Biochemist: The target is a short-chain dehydrogenase/reductase (SDR) from the Terrabacteria group.

Target sequence: MDFAGKTALVTGSGAIGGLGHATARVLAAQGADLILTGTDPERGAQVVRDLTSGETTGTVRFVTADVTDPAAVQRLAEDAGAVDILINNASVMTFAPTTEQDLASYDASFAVNVRAPFLLTAQLAPKMAASGGGSIVNVSSTAAGLGMPGMAVYGATKTALESLTRTWAAEFASSGVRVNAVAPGPMRTSKVVAAMGPDMGGMGLTTALKRTADPDEVAHVVAFLAGDRAGYVTGAVVAADGGRTAI

Starting minibinder: GRRVSFASRDVDREPFDRVLERVDRLIDSGSDSPAALEEIAEYMAALVMHAYFFPNRDLADAALDLAAKLRAEKGLDLFFDDDDGRLVRRRRR

This is the structural model for those sequences.
């Protein structure tokens, strides 16, 4: 089991059906101890029940945290302690033309997508280093490389996170902490499938593979980057997007 | 053609238009209940994600028009959390 004896903190993992849930499931299936987090303790409890209903060997616990609050992020990092793996998956998206963008959503988007990973990395990477190393995986998006009307803030935050990925890889390499990002393409998350059907309205047709991904397919890329088999990979932004950004 | 795979694609808009019409009707219902706002948020998030991954200017414009309608009629700015799926209500400044 690739993650037996490893502890992973996965942010944005407090609801069934998204990438955080899928990543937690893949890591748990490989023996990891998990710290999950999100804003709703009832939905978080549902995720814990789902992950522990089968034959898992690691522990799973949920911590309620609103990561727009820096004090909550500090408490989350203190509660997590010396983790082996940090998955910065919590993400928000605002949608408005630049000329109509409200500042509250702008600030909250940077608080969640950029500052929370920054604060968690600042507090957890030294603890990883003191424990002999670790791995950080930042969840970006194809939005960092593609423009769409209405997505100015979201795209900017993901580009910022990709820049931080490279800098943190450089800063923490001598400490045995690797830092990488995954940029997902269209995934069949439960909320989008419920709204658009299993074909997701043809979203996959813009990819080279001509299909959407099951979240597990992207979660396996995250797990690879998090694991010891990726020992020579640091500072990378890995597209897991069916070739969407290659065409 | 440099983008033959995109420029040659006429997507079946029916799934997009169905979701657009659903959100429009939810806005017009006038309800501010948490259940109604959550449903609006979920359908808007799906619509925005679809327009994002399938680059079609008409779809992007239609999603922006619905976002403008939410701002005008309910005082809401769209703010999606993948974990919670919530619609965040903001006052304009």
């Amino acid at each position: 089991m690739d993650f037996a004896g490893k502890t992973a903190l996965v942010t944005g993992s407090g609801a069934i059906g998204g990438l955080g849930h899928a990543t937690a499931r893949v890591l748990a299936a490989q023996g990891a101890d998990l710290i999950l987090t999100g804003t709703d303790p009832e939905r978080g409890a549902q995720v814990v029940r789902d992950l522990t209903s089968g034959e898992t060997t690691g522990t799973v616990r949920f911590v309620t945290a609103d990561v727009t609050d820096p004090a909550a992020v500090q408490r989350l990092a203190e509660d997590a302690g010396a983790v082996d793996i940090l998955i910065n998956n919590a993400s928000v998206m605002t949608f408005a033309p630049t000329t109509e963008q409200d500042l509250a959503s702008y600030d909250a988007s940077f608080a969640v997508n950029v500052r929370a990973p920054f604060l968690l990395t600042a507090q957890l990477a030294p603890k990883m280093a003191a424990s002999g190393g670790g791995s950080i995986v930042n969840v970006s998006s194809t939005a960092a490389g593609l423009g769409m009307p209405g997505m100015a803030v979201y795209g900017a935050t993901k580009t910022a996170l990709e820049s931080l990925t490279r800098t943190w890889a450089a800063e923490f390499a001598s400490s045995g902490v690797r830092v990488n990002a995954v940029a997902p393409g269209p995934m069949r998350t439960s909320k989008v499938v419920a709204a658009m059907g299993p074909d997701m309205g043809g979203m996959g047709l813009t990819t080279a593979l001509k299909r959407t991904a099951d979240p597990d397919e992207v979660a396996h890329v995250v797990a690879f980057l998090a694991g010891d088999r990726a020992g020579y990979v640091t500072g990378a932004v890995v597209a897991a997007d069916g070739g969407r950004t290659a065409i | 053609g440099r983008r033959v795979s995109f420029a040659s694609r006429d997507v079946d808009r029916e799934p997009f238009d169905r979701v657009l019409e659903r959100v429009d009707r939810l806005i017009d219902s006038g309800s501010d209940s948490p259940a109604a706002l959550e449903e609006i948020a979920e359908y808007m998030a799906a619509l925005v994600m679809h327009a994002y991954f399938f680059p079609n200017r008409d779809l992007a414009d239609a999603a922006l028009d619905l976002a403008a309608k939410l701002r005008a009629e309910k005082g809401l700015d769209l703010f999606f959390d993948d974990d919670d799926g919530r619609l965040v209500r903001r006052r304009r400044r």

Structural biologist: All structures and outcomes here are computed predictions rather than measurements.

Biochemist: The first round changes the binder by P15H, L64F and D82H. Pro15 touches target Gly201, Leu64 lies against Phe95, Ala96, Pro97 and Pro149, and Asp82 pairs backbones with Ser91. What happens?

Structural biologist: Predicted affinity falls sharply, so the start remains the working design. Phe64 adds target Gly150 and His15 hydrogen-bonds to the Ala195 and Met196 backbone. However, His82 loses the backbone pairing and binder Val19 leaves target Met196, which may outweigh those gains.

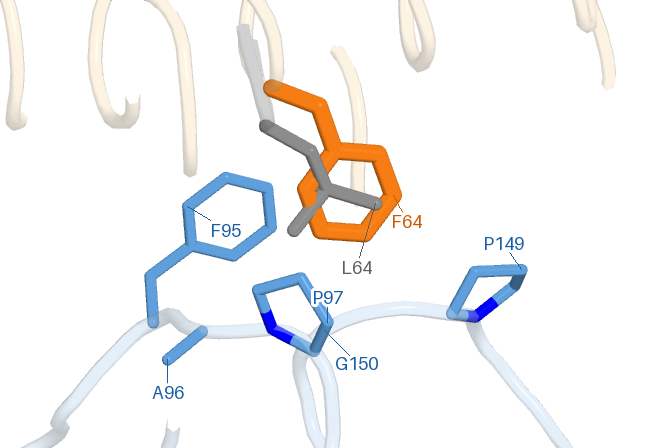
L64F beside target Phe95, Pro97 and Pro149, with the old side chain gray, the new orange and target residues blue. Here and below, any dashes link polar atoms that lie close in one sampled model; some don't hold up in repeat predictions, and the text doesn't count them.

Biochemist: What about R71A, F79V and D82E? Arg71 touches target Glu100, Phe79 covers Val92, Ser105 and Ala108, and Asp82 pairs with Ser91.

Structural biologist: Together they are computed to be strongly unfavorable. Ala71 loses contact and Val79 gives up target Ala108, while Glu82 adds hydrogen bonds to Ser91 and Tyr154. The contacts don't explain so large a drop.

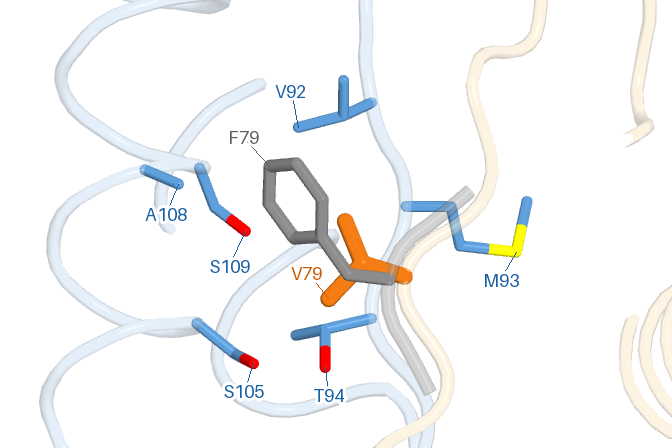
F79V with target Val92, Ser105 and Ala108.

Biochemist: Next come E42T and R90P. Glu42 grazes target Lys191, and Arg90 has no steady partner.

Structural biologist: They are predicted to be tolerated, without displacing the working design. Thr42 rests on target Lys191 and Pro90 brushes Ser105, so little seems to be at stake.

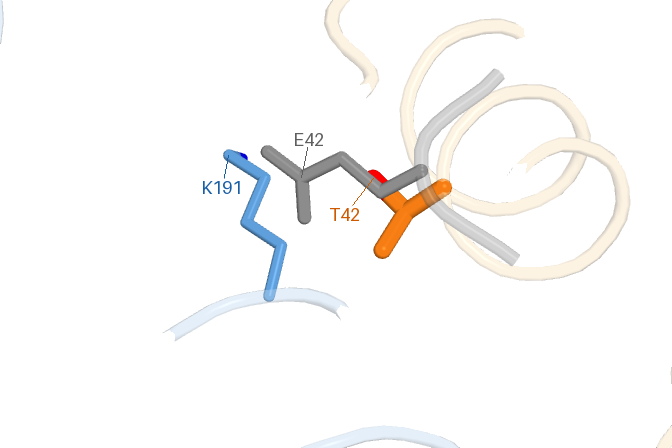
E42T with target Lys191.

Biochemist: And A46D, R57K and F79M? Ala46 sits on target Met196, Arg57 on Pro149, and Phe79 on Val92, Ser105 and Ala108.

Structural biologist: Predicted affinity decreases steeply. Met79 adds target Thr94, but Lys57 loses contact and Asp46 shifts to Ala195. Binder Pro15, Val19 and Tyr43 also disengage, suggesting that a charge beside hydrophobic target Met196 unsettles the patch.

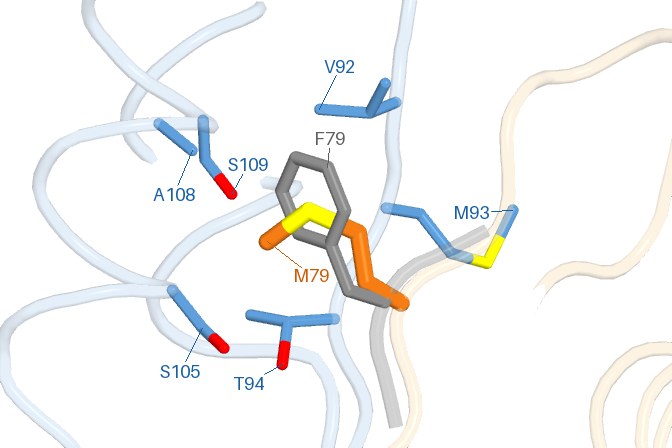
F79M with target Val92, Thr94, Ser105 and Ala108.

Biochemist: How do Y43H, A60F and A68R fare? Tyr43 contacts target Ala195, Ala60 meets Pro149, and Ala68 has no steady contact.

Structural biologist: Predicted affinity rises, and all three enter the working design. Phe60 spans target Phe95 and Pro149, Arg68 forms a salt bridge with Glu100, and His43 only skims Ala195. Added nonpolar packing and charge pairing could both contribute.

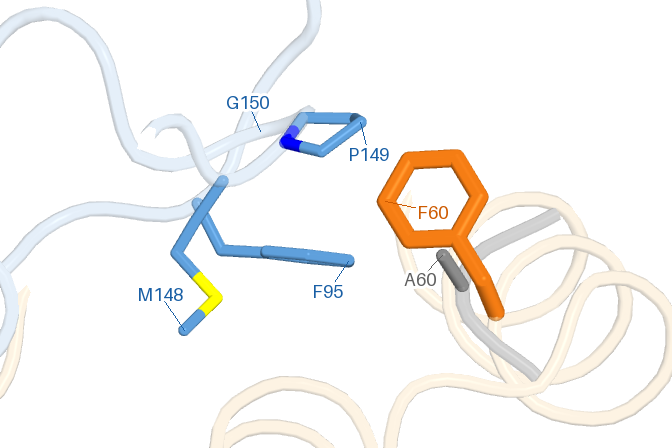
A60F with target Phe95 and Pro149.

Biochemist: On that design, what about F16E and R90E? Phe16 rests on target Met196, and Arg90 brushes Ala104 and Ser105.

Structural biologist: The pair is predicted to be damaging. Glu90 loses contact, and Glu16 only grazes target Met196 and Gly201. A carboxylate probably suits that methionine poorly.

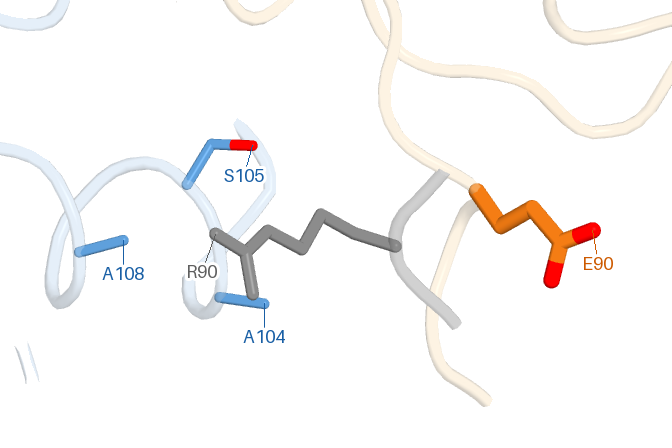
R90E with target Ala104 and Ser105.

Biochemist: Then F16Y, F54Q and R86Q? Phe16 meets target Met196, Phe54 covers Leu205 and Thr206, and Arg86 lies against like-charged Arg43.

Structural biologist: Predicted affinity decreases. Gln86 removes the like-charge pairing, but Tyr16 hardly reaches target Met196, and Gln54 moves to Gly202 and Met203. Its hydrogen bond to the Gly202 backbone may not repay the lost aromatic packing.

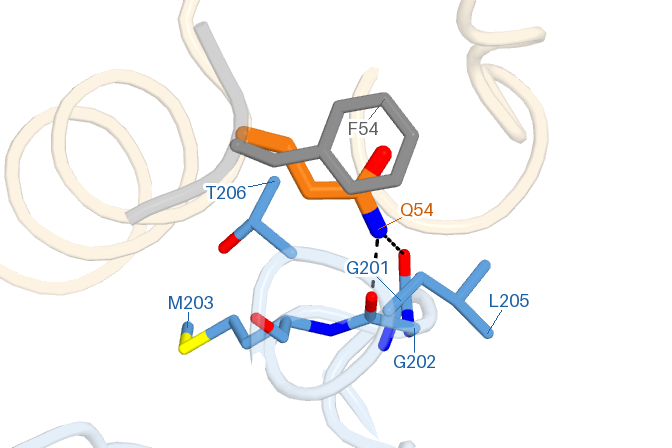
F54Q with target Gly202, Met203, Leu205 and Thr206.

Biochemist: Consider R3N, F6I and L78A. Arg3 has no steady partner, Phe6 skims target Leu205 and Lys210, and Leu78 touches Phe95 while its backbone bonds to Thr94.

Structural biologist: Predicted affinity holds level, and the working design stands. Asn3 brushes target Gly147, and Ile6 contacts Leu205 and Thr206. Ala78 keeps the Thr94 bond and pairs backbones with Phe95, perhaps offsetting its lost packing.

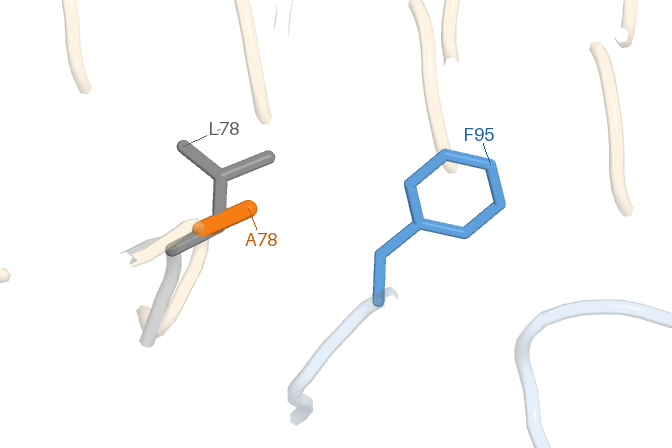
L78A with target Phe95.

Biochemist: What of Y52A, R71A and F80Y? Tyr52 hydrogen-bonds to target Ser141, Thr142 and Ala143 and touches Met148 and Met151. Arg71 bonds to the Glu100 backbone, and Phe80 pairs with and rests on Met93.

Structural biologist: This is computed to be highly unfavorable. Ala52 retains only target Met151, Ala71 detaches, and Tyr80 keeps just the backbone pairing. Losing Tyr52, whose ring packs while its hydroxyl can hydrogen-bond, is a likely cause, though not isolated.

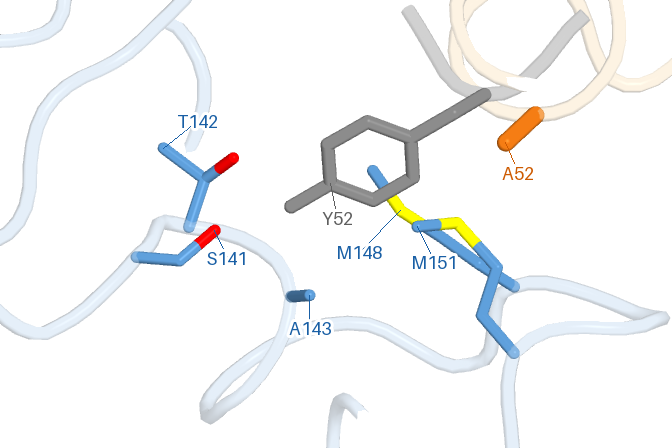
Y52A with target Ser141, Thr142, Ala143, Met148 and Met151.

Biochemist: And R2E, F60A and R71Y? Arg2 grazes target Ile247, Phe60 spans Phe95 and Pro149, and Arg71 bonds to Glu100.

Structural biologist: Predicted affinity falls. Glu2 and Tyr71 find no steady partners, and Ala60 reaches only target Pro149. That fits a useful role for Phe60, but losing Arg71 could matter too.

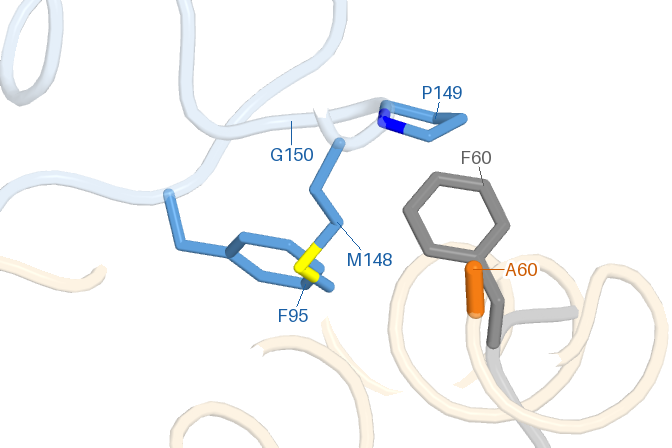
F60A with target Phe95 and Pro149.

Biochemist: Next are E42K, L47M and L78S. Glu42 now forms a salt bridge with target Lys191, Leu47 skims Met196, and Leu78 contacts Thr94 and Phe95.

Structural biologist: The set is predicted to be damaging. Met47 changes little, and Ser78 bonds through its backbone as alanine does. Lys42 trades the salt bridge for a positive charge beside target Lys191, a plausible penalty.

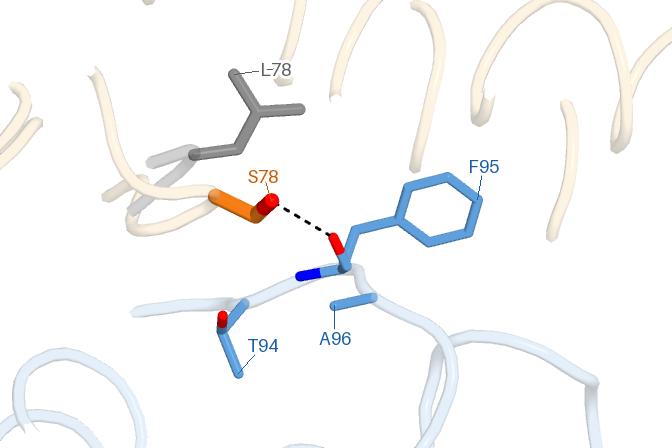
L78S with target Thr94 and Phe95.

Biochemist: How about P55R, F79L and D82M? Pro55 brushes target Thr206 and Arg244, and Phe79 covers Val92, Ser105 and Ala108. Asp82 bonds to Ser91 and Tyr154 and touches Met93.

Structural biologist: Predicted affinity increases, making this the working design. Arg55 reaches target Met148, although it nears like-charged Arg244, and Leu79 swaps Ala108 for Thr94. Met82 keeps the Ser91 backbone pairing and lies against Val92 and Met93. Nonpolar cover along this target strand may be what helps.

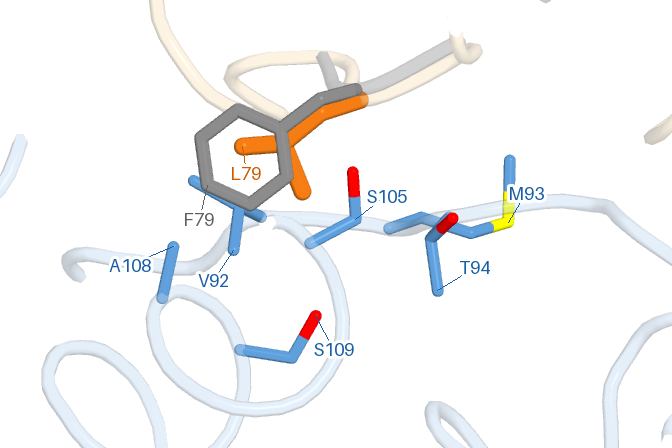
F79L with target Val92, Thr94, Ser105 and Ala108.

Biochemist: Now F6L, P15Q and L64F? Phe6 has no steady contact, Pro15 touches target Gly201, and Leu64 meets Phe95 and Pro97.

Structural biologist: Predicted affinity is essentially unchanged, so none is kept. Leu6 stays unengaged, Gln15 bonds to the target Met196 backbone, and Phe64 adds Ala96, Pro149 and Gly150. The contacts don't show why this brings no gain.

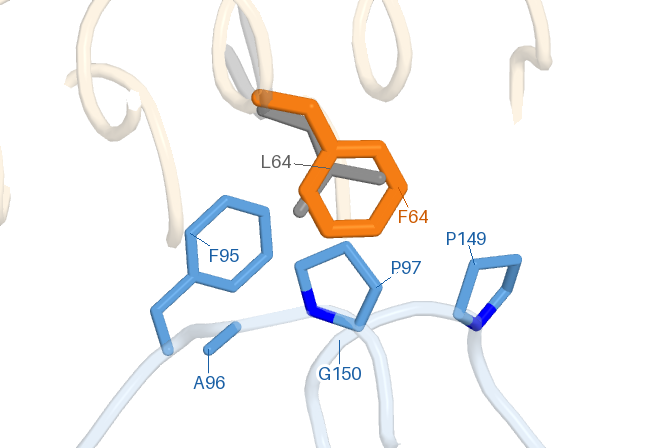
L64F with target Phe95, Ala96, Pro97, Pro149 and Gly150.

Biochemist: What do V19Y, E42Q and D83W do? Val19 rests on target Met196 and Glu42 pairs with Lys191. Asp83 touches Gly12 and hydrogen-bonds to Gly20 and Asn89.

Structural biologist: Predicted affinity falls a long way. Tyr19 bonds to the target Met196 backbone, but Gln42 loses the salt bridge. Trp83 abandons the hydrogen bonds for target Met187 and Thr189, probably being too bulky for the glycine-rich loop.

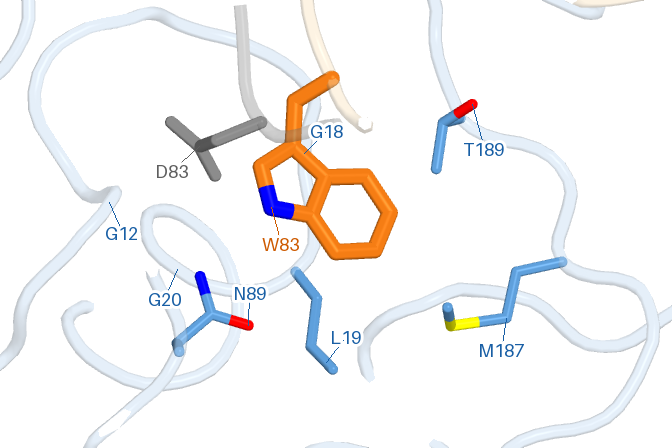
D83W with target Gly12, Gly20, Asn89, Met187 and Thr189.

Biochemist: And L64F with F80I? Leu64 touches target Phe95 and Pro97, while Phe80 rests on Met93 and pairs with its backbone.

Structural biologist: The combination is predicted to be advantageous and joins the working design. Phe64 again extends to target Ala96, Pro149 and Gly150, and Ile80 keeps only the backbone pairing. Broader ring packing and isoleucine's preference for strands may both help, but the mixed results with L64F prevent crediting it alone.

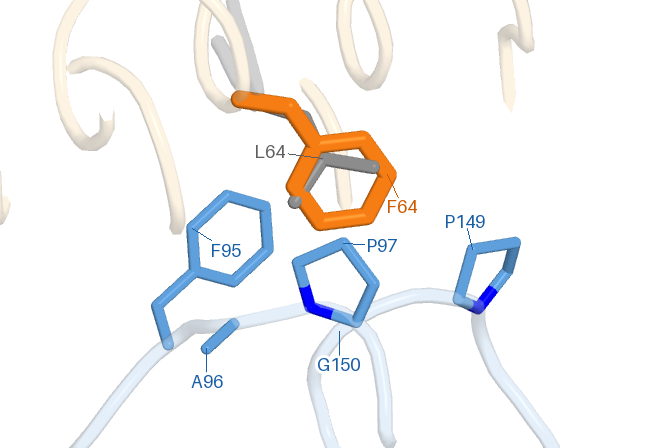
L64F with target Phe95, Ala96, Pro97, Pro149 and Gly150.

Biochemist: What about F53L, R55T and F60R? Phe53 contacts target Gly185, Pro186, Met203 and Arg244, Arg55 touches Met148, and Phe60 covers Phe95, Met148 and Pro149.

Structural biologist: They are computed to be unfavorable. Leu53 and Thr55 lose steady contact, and Arg60 keeps only target Pro149. These largely nonpolar surfaces seem to favor the aromatic rings.

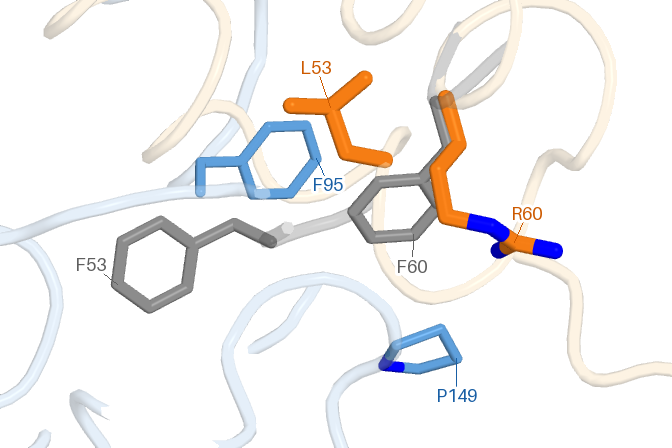
F53L and F60R with target Phe95 and Pro149, the old binder laid onto the new pose.

Biochemist: Then P15F, L47P and D84G? Pro15 touches target Gly201, Leu47 grazes Met196, and the Asp84 backbone bonds to Arg43.

Structural biologist: Predicted affinity decreases greatly. Phe15 moves to target Ala195 and Met196, Gly84 merely brushes Lys191, and Pro47 loses contact. Proline may distort the binder's second helix, and binder Val19 and His43 also leave the target.

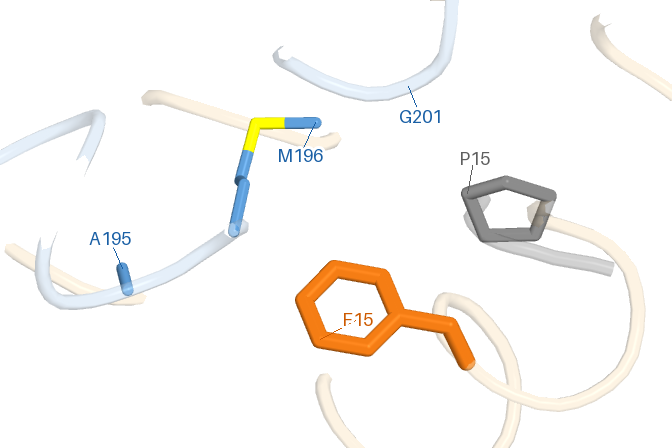
P15F with target Ala195, Met196 and Gly201.

Biochemist: And F16H, L78V and D83N? Phe16 now only skims target Met196, Leu78 contacts Thr94 and Phe95, and Asp83 nestles against Gly12, Ser13 and Gly14.

Structural biologist: These are predicted to be tolerated, leaving the working design unchanged. His16 rests on target Met196, Val78 adds backbone pairing with Phe95, and Asn83 bonds to the Asn89 and Ser91 backbone. Similar size and polarity probably make asparagine an adequate substitute.

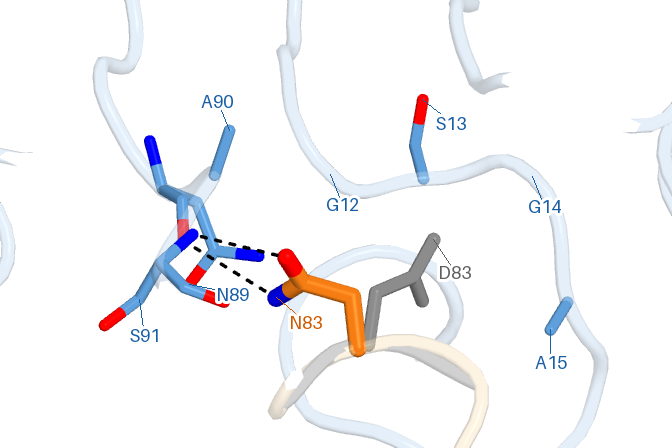
D83N with target Gly12, Asn89, Ala90 and Ser91.

Biochemist: Which design is best overall?

Structural biologist: The one carrying Y43H, P55R, A60F, L64F, A68R, F79L, F80I and D82M. Its predicted affinity is far above the start's, and its interface is confidently modelled.

Final sequence: GRRVSFASRDVDREPFDRVLERVDRLIDSGSDSPAALEEIAEHMAALVMHAYFFRNRDLFDAAFDLARKLRAEKGLDLLIDMDDGRLVRRRRR

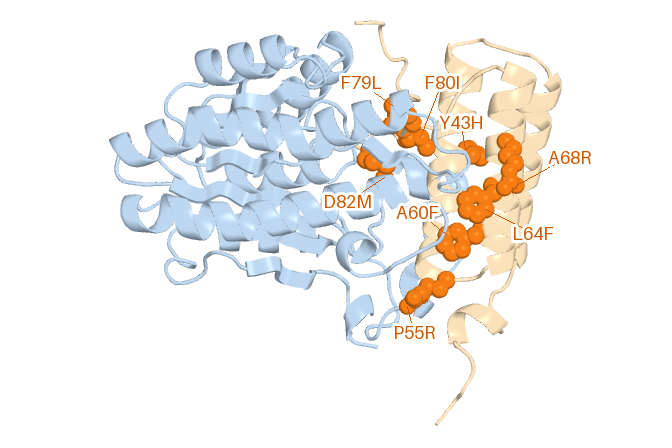
The final complex, with the target pale blue, the binder pale orange and side chains that differ from the start as orange spheres.

Biochemist: So what does this target want from a binder?

Structural biologist: With the caveat that no replacement is tested alone, the predictions favor aromatic rings at binder positions 52 to 54: tyrosine bonding to target Thr142 and Ala143, and phenylalanines against Pro186, Met203 and Thr206. They also favor phenylalanines at binder 60 and 64, over target Phe95 and Pro149.

Binder residues 78 to 82 do best preserving backbone bonds to target Ser91, Met93 and Thr94, with nonpolar side chains. A small polar residue suits binder 83, and arginines at 68 and 71 complement target Glu100.

The predictions disfavor acids beside target Met196, lysine facing target Lys191, bulk at binder 83, proline within the binder's second helix, and stripping away the central aromatic rings.